Scientist: The target is a subfamily IB HAD-superfamily hydrolase from Alteromonadales.

Target sequence: MWQHNLVTTKPCAFFDVDNTLISIKSMFSFMNYLQRESNLISAELIDEVDVKLKYLFAESTPREHINEYYYSLFNGISVNALVKEAQAWYLSVCGQADFFHQHTLARLRHHQEEGYNIVFVSGSGLAMLLPLAEQLNVNAILCAPQTKAGGKYMGTLYDLPCIGEGKAHYIRRFFQQFDNADVSEISVAYGDDISDFPMLDSVGKGCLVNPEDKTLLANKTKYFSVLTAGVVR

Starting minibinder: MSKEAFIDSLRAALAAAFPFSDEELDEILSNVEKQPMPSEGKFSLYEYEDADGTIDFYVSPKPDGRLFIIVQRLLND

Modelled complex:
């Protein structure tokens, strides 16, 4: 986990990022950017990985396995070079209309005003999250645990993908820094999908953002609150 | 921002993030001093290894003279 000015006496607001806080899927947007705008990774390798990812999705492969496979794309790539490309990618997308889900962003800013720690919980790697985390001044990032050696990615993860039960795993470990036994009960979490239910169950107040019908149906047995983004034009 | 101000701000941020001793901070920062300071608005990764594991941190100098610093400590198994 990554920390910036964490306040261990305050509760946390956990945010899923893609489709919850921002309107894009970071991993696929970044992969497309790398193919079209960068020479860091060969376009042929990116195309091969993209084809395989589509196949894995079509076969209903568990999202944890798909997440692990995605990171194989970065095997042998300089960490600093990828961070530089991810910053350039972020600048290329963050100015688009409706980049933020404004209702979710308003909740994040409200929690900041109340002194909550803002925490990202995402299947994305740190490089994709850094520019957004800086922009929003977040206090921690729970993300894909990419293995590094000698300033390069190894193409593997050293712990669980930050997906589904992996999100709950990282939140549970994250709370171990807090002395207050009630911190989880007074914390909040925001996600958009059934895969976020383990995260939402890890806190006293779980909230679904713009959920699809199947997710709303599954919520009948969970009773998470619902935040629907209005049309902002 | 001067390199001296950068190192002082980084020391304060690392001390706030984890219970580092003064000796550990001195060692981490002596390694950082040997490396280029990141450009304003850009991230640089710094890494420090010891017997217990690794400390990684990304640093970005801000236009107002402050730093954005995000830190991870990975302990060996």
């Amino acid at each position: 986990m990554w920390q910036h000015n964490l306040v261990t006496t305050k509760p946390c607001a956990f945010f899923d990022v893609d489709n919850t806080l921002i309107s894009i899927k970071s991993m696929f947007s970044f992969m497309n950017y790398l193919q079209r705008e960068s020479n860091l990774i060969s376009a042929e390798l990116i195309d091969e990985v993209d084809v395989k990812l589509k196949y894995l999705f079509a076969e209903s492969t568990p999202r944890e396995h798909i997440n692990e496979y995605y990171y194989s794309l970065f095997n042998g790539i300089s960490v600093n070079a990828l961070v530089k490309e991810a910053q350039a990618w972020y600048l290329s997308v963050c100015g688009q209309a409706d980049f933020f889900h404004q209702h979710t962003l308003a909740r994040l800013r409200h929690h900041q005003e109340e002194g909550y720690n803002i925490v990202f919980v995402s299947g994305s790697g740190l490089a994709m999250l850094l520019p957004l985390a800086e922009q929003l001044n977040v206090n921690a990032i729970l993300c894909a645990p990419q293995t590094k050696a000698g300033g390069k990615y190894m193409g593997t993860l050293y712990d669980l993908p930050c997906i589904g039960e992996g999100k709950a795993h990282y939140i549970r470990r994250f709370f171990q820094q807090f002395d207050n036994a009630d911190v989880s009960e007074i914390s909040v979490a925001y996600g958009d999908d059934i895969s976020d239910f383990p995260m939402l169950d890890s806190v006293g107040k779980g909230c679904l953002v713009n959920p699809e019908d199947k997710t709303l149906l599954a919520n009948k047995t969970k009773y998470f609150s619902v935040l629907t983004a209005g049309v902002v034009r | 921002m001067s390199k001296e101000a950068f190192i002082d701000s980084l020391r304060a941020a690392l001390a706030a993030a984890f219970p580092f001793s003064d000796e550990e901070l001195d060692e981490i920062l002596s390694n950082v001093e040997k490396q280029p300071m990141p450009s304003e608005g850009k991230f640089s990764l710094y890494e420090y290894e010891d017997a217990d594991g690794t400390i990684d941190f990304y640093v970005s100098p801000k236009p107002d003279g402050r730093l954005f610093i995000i830190v991870q400590r990975l302990l060996n198994d």

Colleague: Every structure and binding outcome here is computed rather than measured.

Scientist: The first step is S to Y at binder position 60, where serine hydrogen-bonds to target E134. What is the predicted impact on binding?

Colleague: Positive, so this becomes the incumbent. Y60 packs against E134, while binder L45 loosens from target V79. The ring's broad surface probably outweighs the lost hydrogen bond.

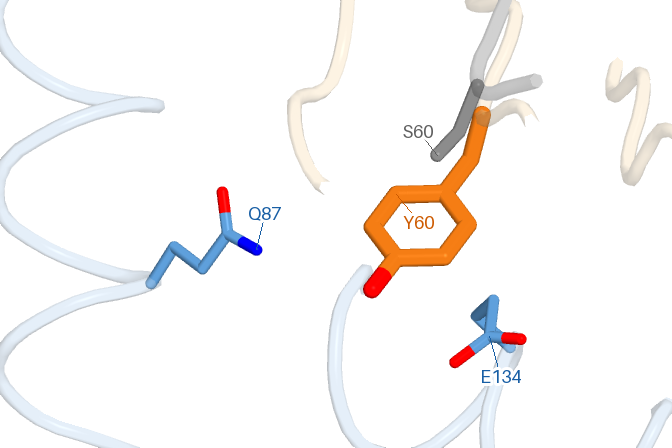
S to Y at position 60, with the old side chain gray, the new orange, and target Q87 and E134 blue. Only one of the repeated predictions is pictured each time, with dashes for its possible hydrogen bonds; a bond that most other predictions lack is treated as absent in the text.

Scientist: Next come K to S at 42, F to K at 43 and I to T at 70. On the target, the lysine grazes Q87, the phenylalanine covers V83, Q87, L130, P131 and E134, and the isoleucine meets W2, Q3, H4 and I141. Is the complex more or less stable?

Colleague: Far less stable, by prediction. No reliable pose emerges, plausibly because two hydrophobic contacts turn polar together.

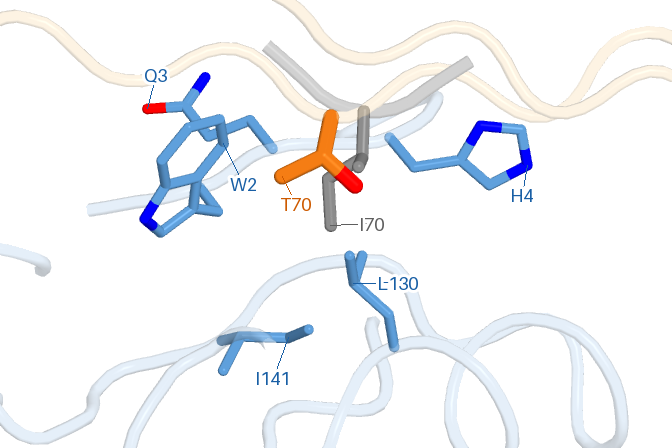
I to T at 70, overlaid on the earlier pose, near target W2, H4 and I141.

Scientist: Take L to W at 45, K to R at 62 and I to M at 70. The leucine brushes target V79 and N80, the lysine pairs with E134, and the isoleucine sits as before. Better or worse than the incumbent?

Colleague: Predicted better, and all three carry forward. W45 lies against target V79, K148 and G151, with a backbone hydrogen bond to N80. R62 keeps the salt bridge and hydrogen-bonds to target N137 and the E134 backbone. M70 additionally reaches target L130. Greater reach may help, though no substitution can take sole credit.

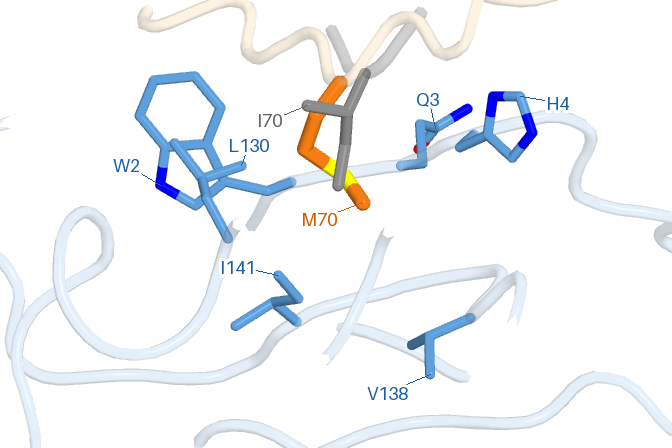
I to M at 70, near target W2, L130 and I141.

Scientist: Does S to A at 30, a helix position without steady target contact, leave binding unchanged?

Colleague: Yes, essentially, in the prediction. Alanine makes no lasting contact either, and the incumbent stays.

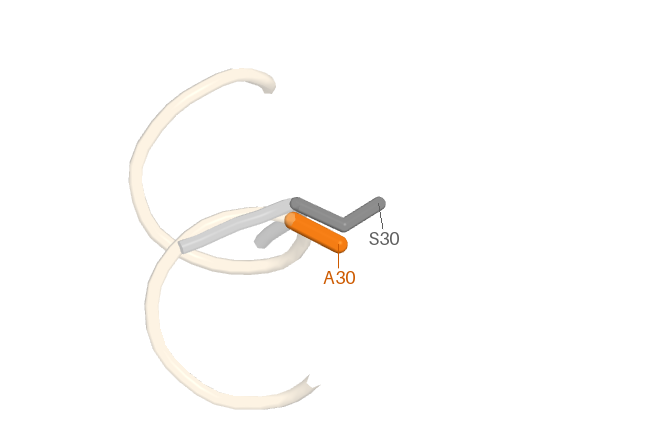
S to A at 30, with no target residue nearby.

Scientist: What about A to S at 17, Y to T at 60 and Q to D at 72? The alanine has a backbone hydrogen bond to target Q3, the tyrosine rests on E134, and the glutamine touches M1 and W2 and hydrogen-bonds to Y158.

Colleague: The expected impact is negative. S17 loses its contact, T60 only skims target E134, and D72 bonds to the target's M1 backbone instead of Y158. Losing the ring at 60 may contribute.

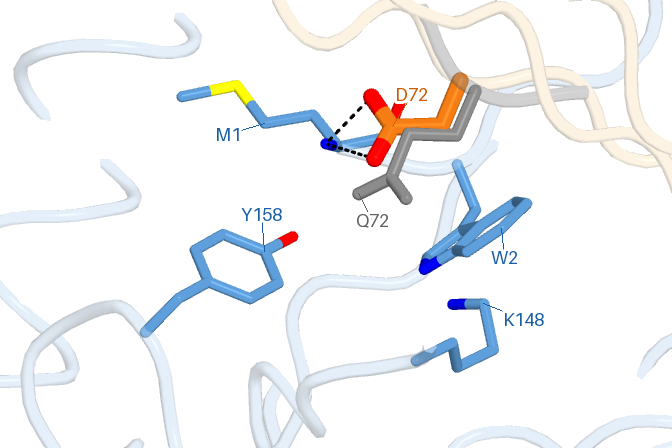
Q to D at 72, near target M1, W2 and Y158.

Scientist: If that glutamine alone changes, Q to W at 72, is the complex more or less stable?

Colleague: Less stable, as modelled. W72 contacts target M1, W2 and Y158, but the hydrogen bond goes and binder L74 loses Y158. The bulky ring may crowd out its neighbour.

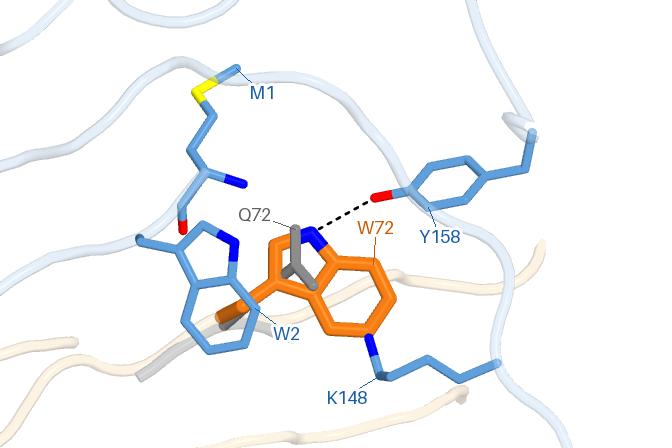
Q to W at 72, near target M1, W2 and Y158.

Scientist: Would Y to F at 60, the ring against target E134, bind better or worse?

Colleague: Neither, by prediction, so tyrosine stays. Phenylalanine also packs there, suggesting the ring matters more than the hydroxyl.

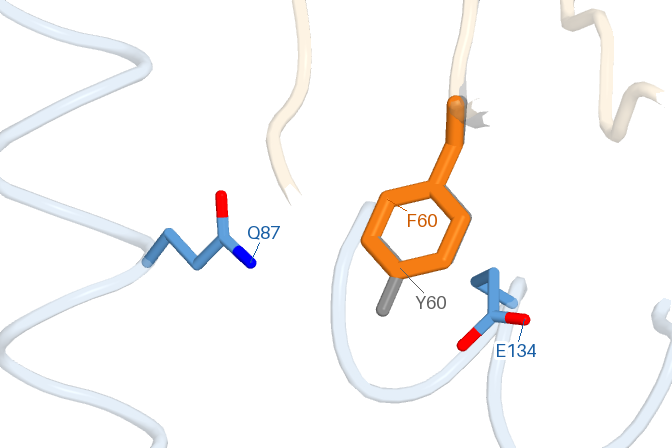
Y to F at 60, near target Q87 and E134.

Scientist: Do E to S at 33 and S to E at 39, helix and loop positions without steady contacts, leave binding unchanged?

Colleague: Yes, computed binding is about the same. Neither new residue engages the target, and neither is kept.

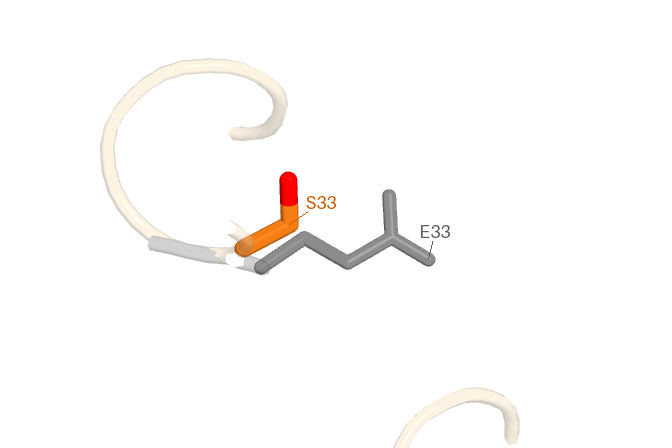
E to S at 33, with no target residue nearby.

Scientist: Now the strands: D to L at 56, Y to V at 58 and Q to I at 72. The aspartate touches target W2 and salt-bridges to K148, the tyrosine nestles among W2, V83, L126 and L130, and the glutamine meets M1, W2 and Y158. What is the impact?

Colleague: Strongly negative in the prediction, with no dependable pose. Losing a charge pair and shrinking an aromatic on a hydrophobic patch could both hurt.

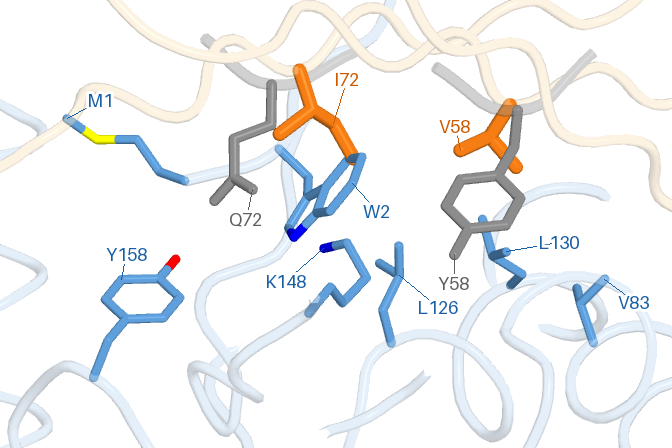
Y to V at 58 and Q to I at 72, overlaid on the earlier pose, near target W2, L126 and Y158.

Scientist: Consider F to Y at 43, F to H at 57 and L to A at 67. F43 covers target V83, L130, P131 and E134, with a backbone hydrogen bond to Q87; the others graze W2 and H4, respectively. More or less stable?

Colleague: Much less stable, as computed, and the binder cannot be placed reliably. The hydroxyl may suit that greasy patch poorly, or the other substitutions may weaken the binder's fold.

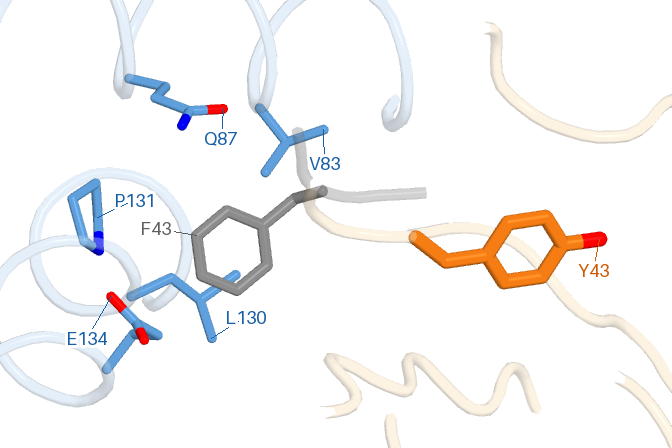
F to Y at 43, overlaid on the earlier pose, near target V83, L130 and P131.

Scientist: Would Y to H at 58, on the target's W2 patch, with L to Q at 74, against target Y158, bind better or worse?

Colleague: Predicted far worse, without a trustworthy pose. Both replacements are more polar, which probably undermines hydrophobic packing.

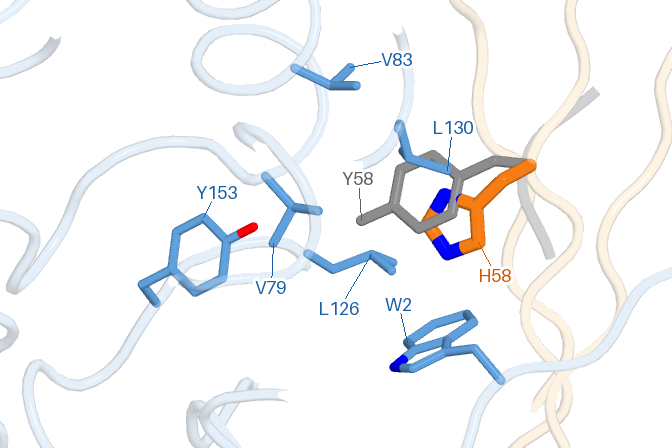
Y to H at 58, overlaid on the earlier pose, near target W2, V83, L126 and L130.

Scientist: Do P to D at 19 and F to M at 57 leave binding unchanged? The loop proline has no steady contact, and the phenylalanine just brushes target W2.

Colleague: No, predicted binding goes up, and both join the incumbent. Neither steadily touches the target, and the contacts shifting elsewhere don't explain the gain.

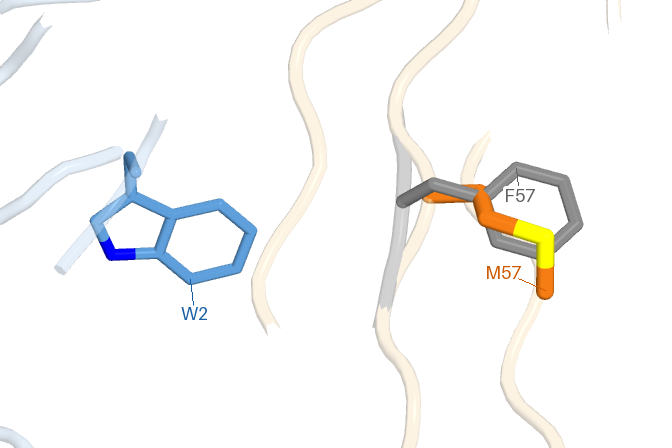
F to M at 57, near target W2.

Scientist: What is the impact of A to L at 17, Y to Q at 58 and Q to M at 72? The alanine now rests on target Q3, the tyrosine on the W2 patch, and the glutamine by M1, W2 and Y158.

Colleague: Very negative, by prediction, with no convincing pose. Every variant replacing Y58 fares this way, which implicates its ring, though it never changes alone.

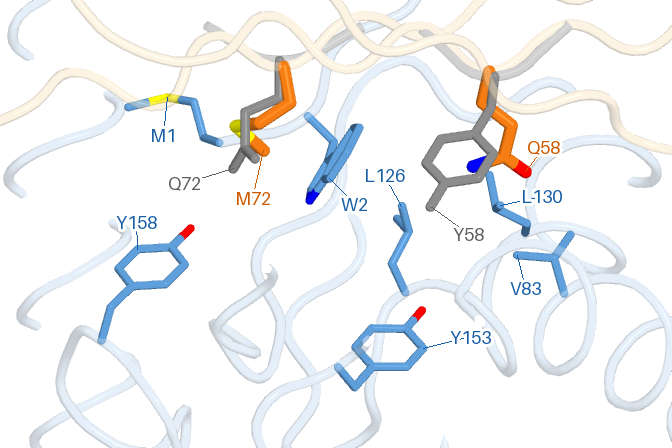
Q to M at 72 and Y to Q at 58, overlaid on the earlier pose, near target W2, L130 and Y158.

Scientist: With S to D at 39, which lacks steady contact, and that same Q to M at 72, is the complex more or less stable?

Colleague: About equally stable, as modelled, so the incumbent stands. D39 stays free, and M72 keeps target M1 and W2 without the Y158 hydrogen bond, so that bond seems dispensable.

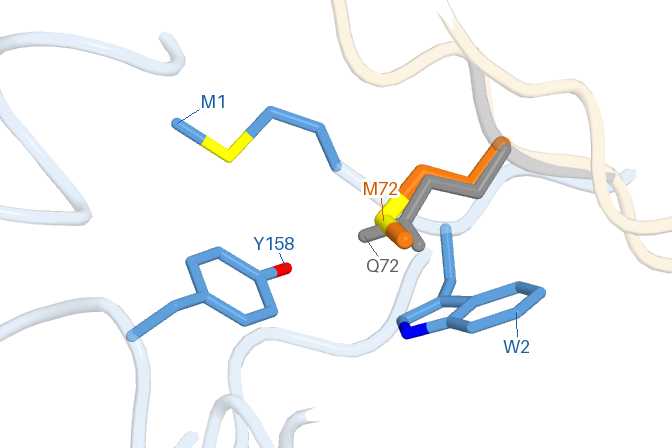
Q to M at 72, near target M1, W2 and Y158.

Scientist: Would M to L at 70 with V to I at 71 bind better or worse? The methionine contacts target W2, Q3, H4, L130 and I141; the valine pairs backbones with Q3.

Colleague: Neither, in the prediction, and they aren't kept. L70 retains target W2, Q3 and I141, apparently enough, and I71 preserves the backbone bond.

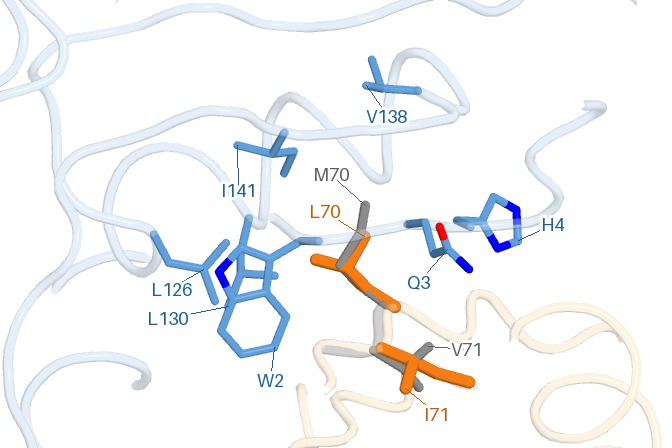
M to L at 70 and V to I at 71, near target W2, Q3 and I141.

Scientist: Which design is best overall?

Colleague: The incumbent with D19, W45, M57, Y60, R62 and M70, predicted to bind far better than the start: MSKEAFIDSLRAALAAAFDFSDEELDEILSNVEKQPMPSEGKFSWYEYEDADGTIDMYVYPRPDGRLFIMVQRLLND

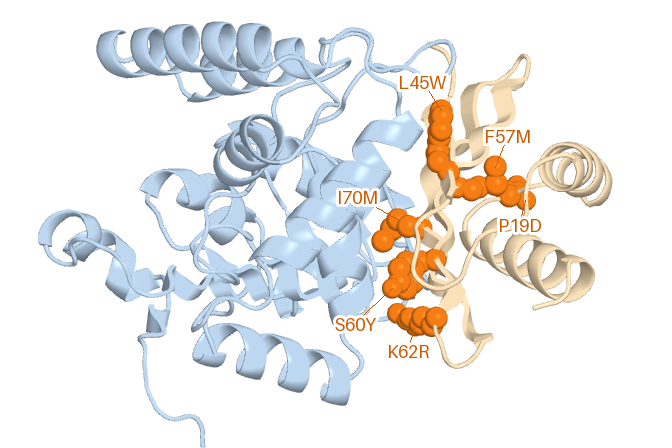
The final complex, with the target pale blue, the binder pale orange and changed side chains as orange spheres.

Scientist: What does this target want from a binder?

Colleague: The predictions favor binder F43 and Y58 over the target's hydrophobic patch around V83 and L130, and a sizeable nonpolar residue at 70 against target W2 and I141, flanked by backbone bonds to Q3 and H4. They favor an aromatic ring at 60 against target E134. Binder W45 and D56 near target K148, and R62 beside target E134, complete the interface, though they only ever change in groups.

They disfavor tryptophan at 72, where slimmer glutamine or methionine fits, and above all combinations that make 43, 58 or 70 more polar or remove the ring at 58.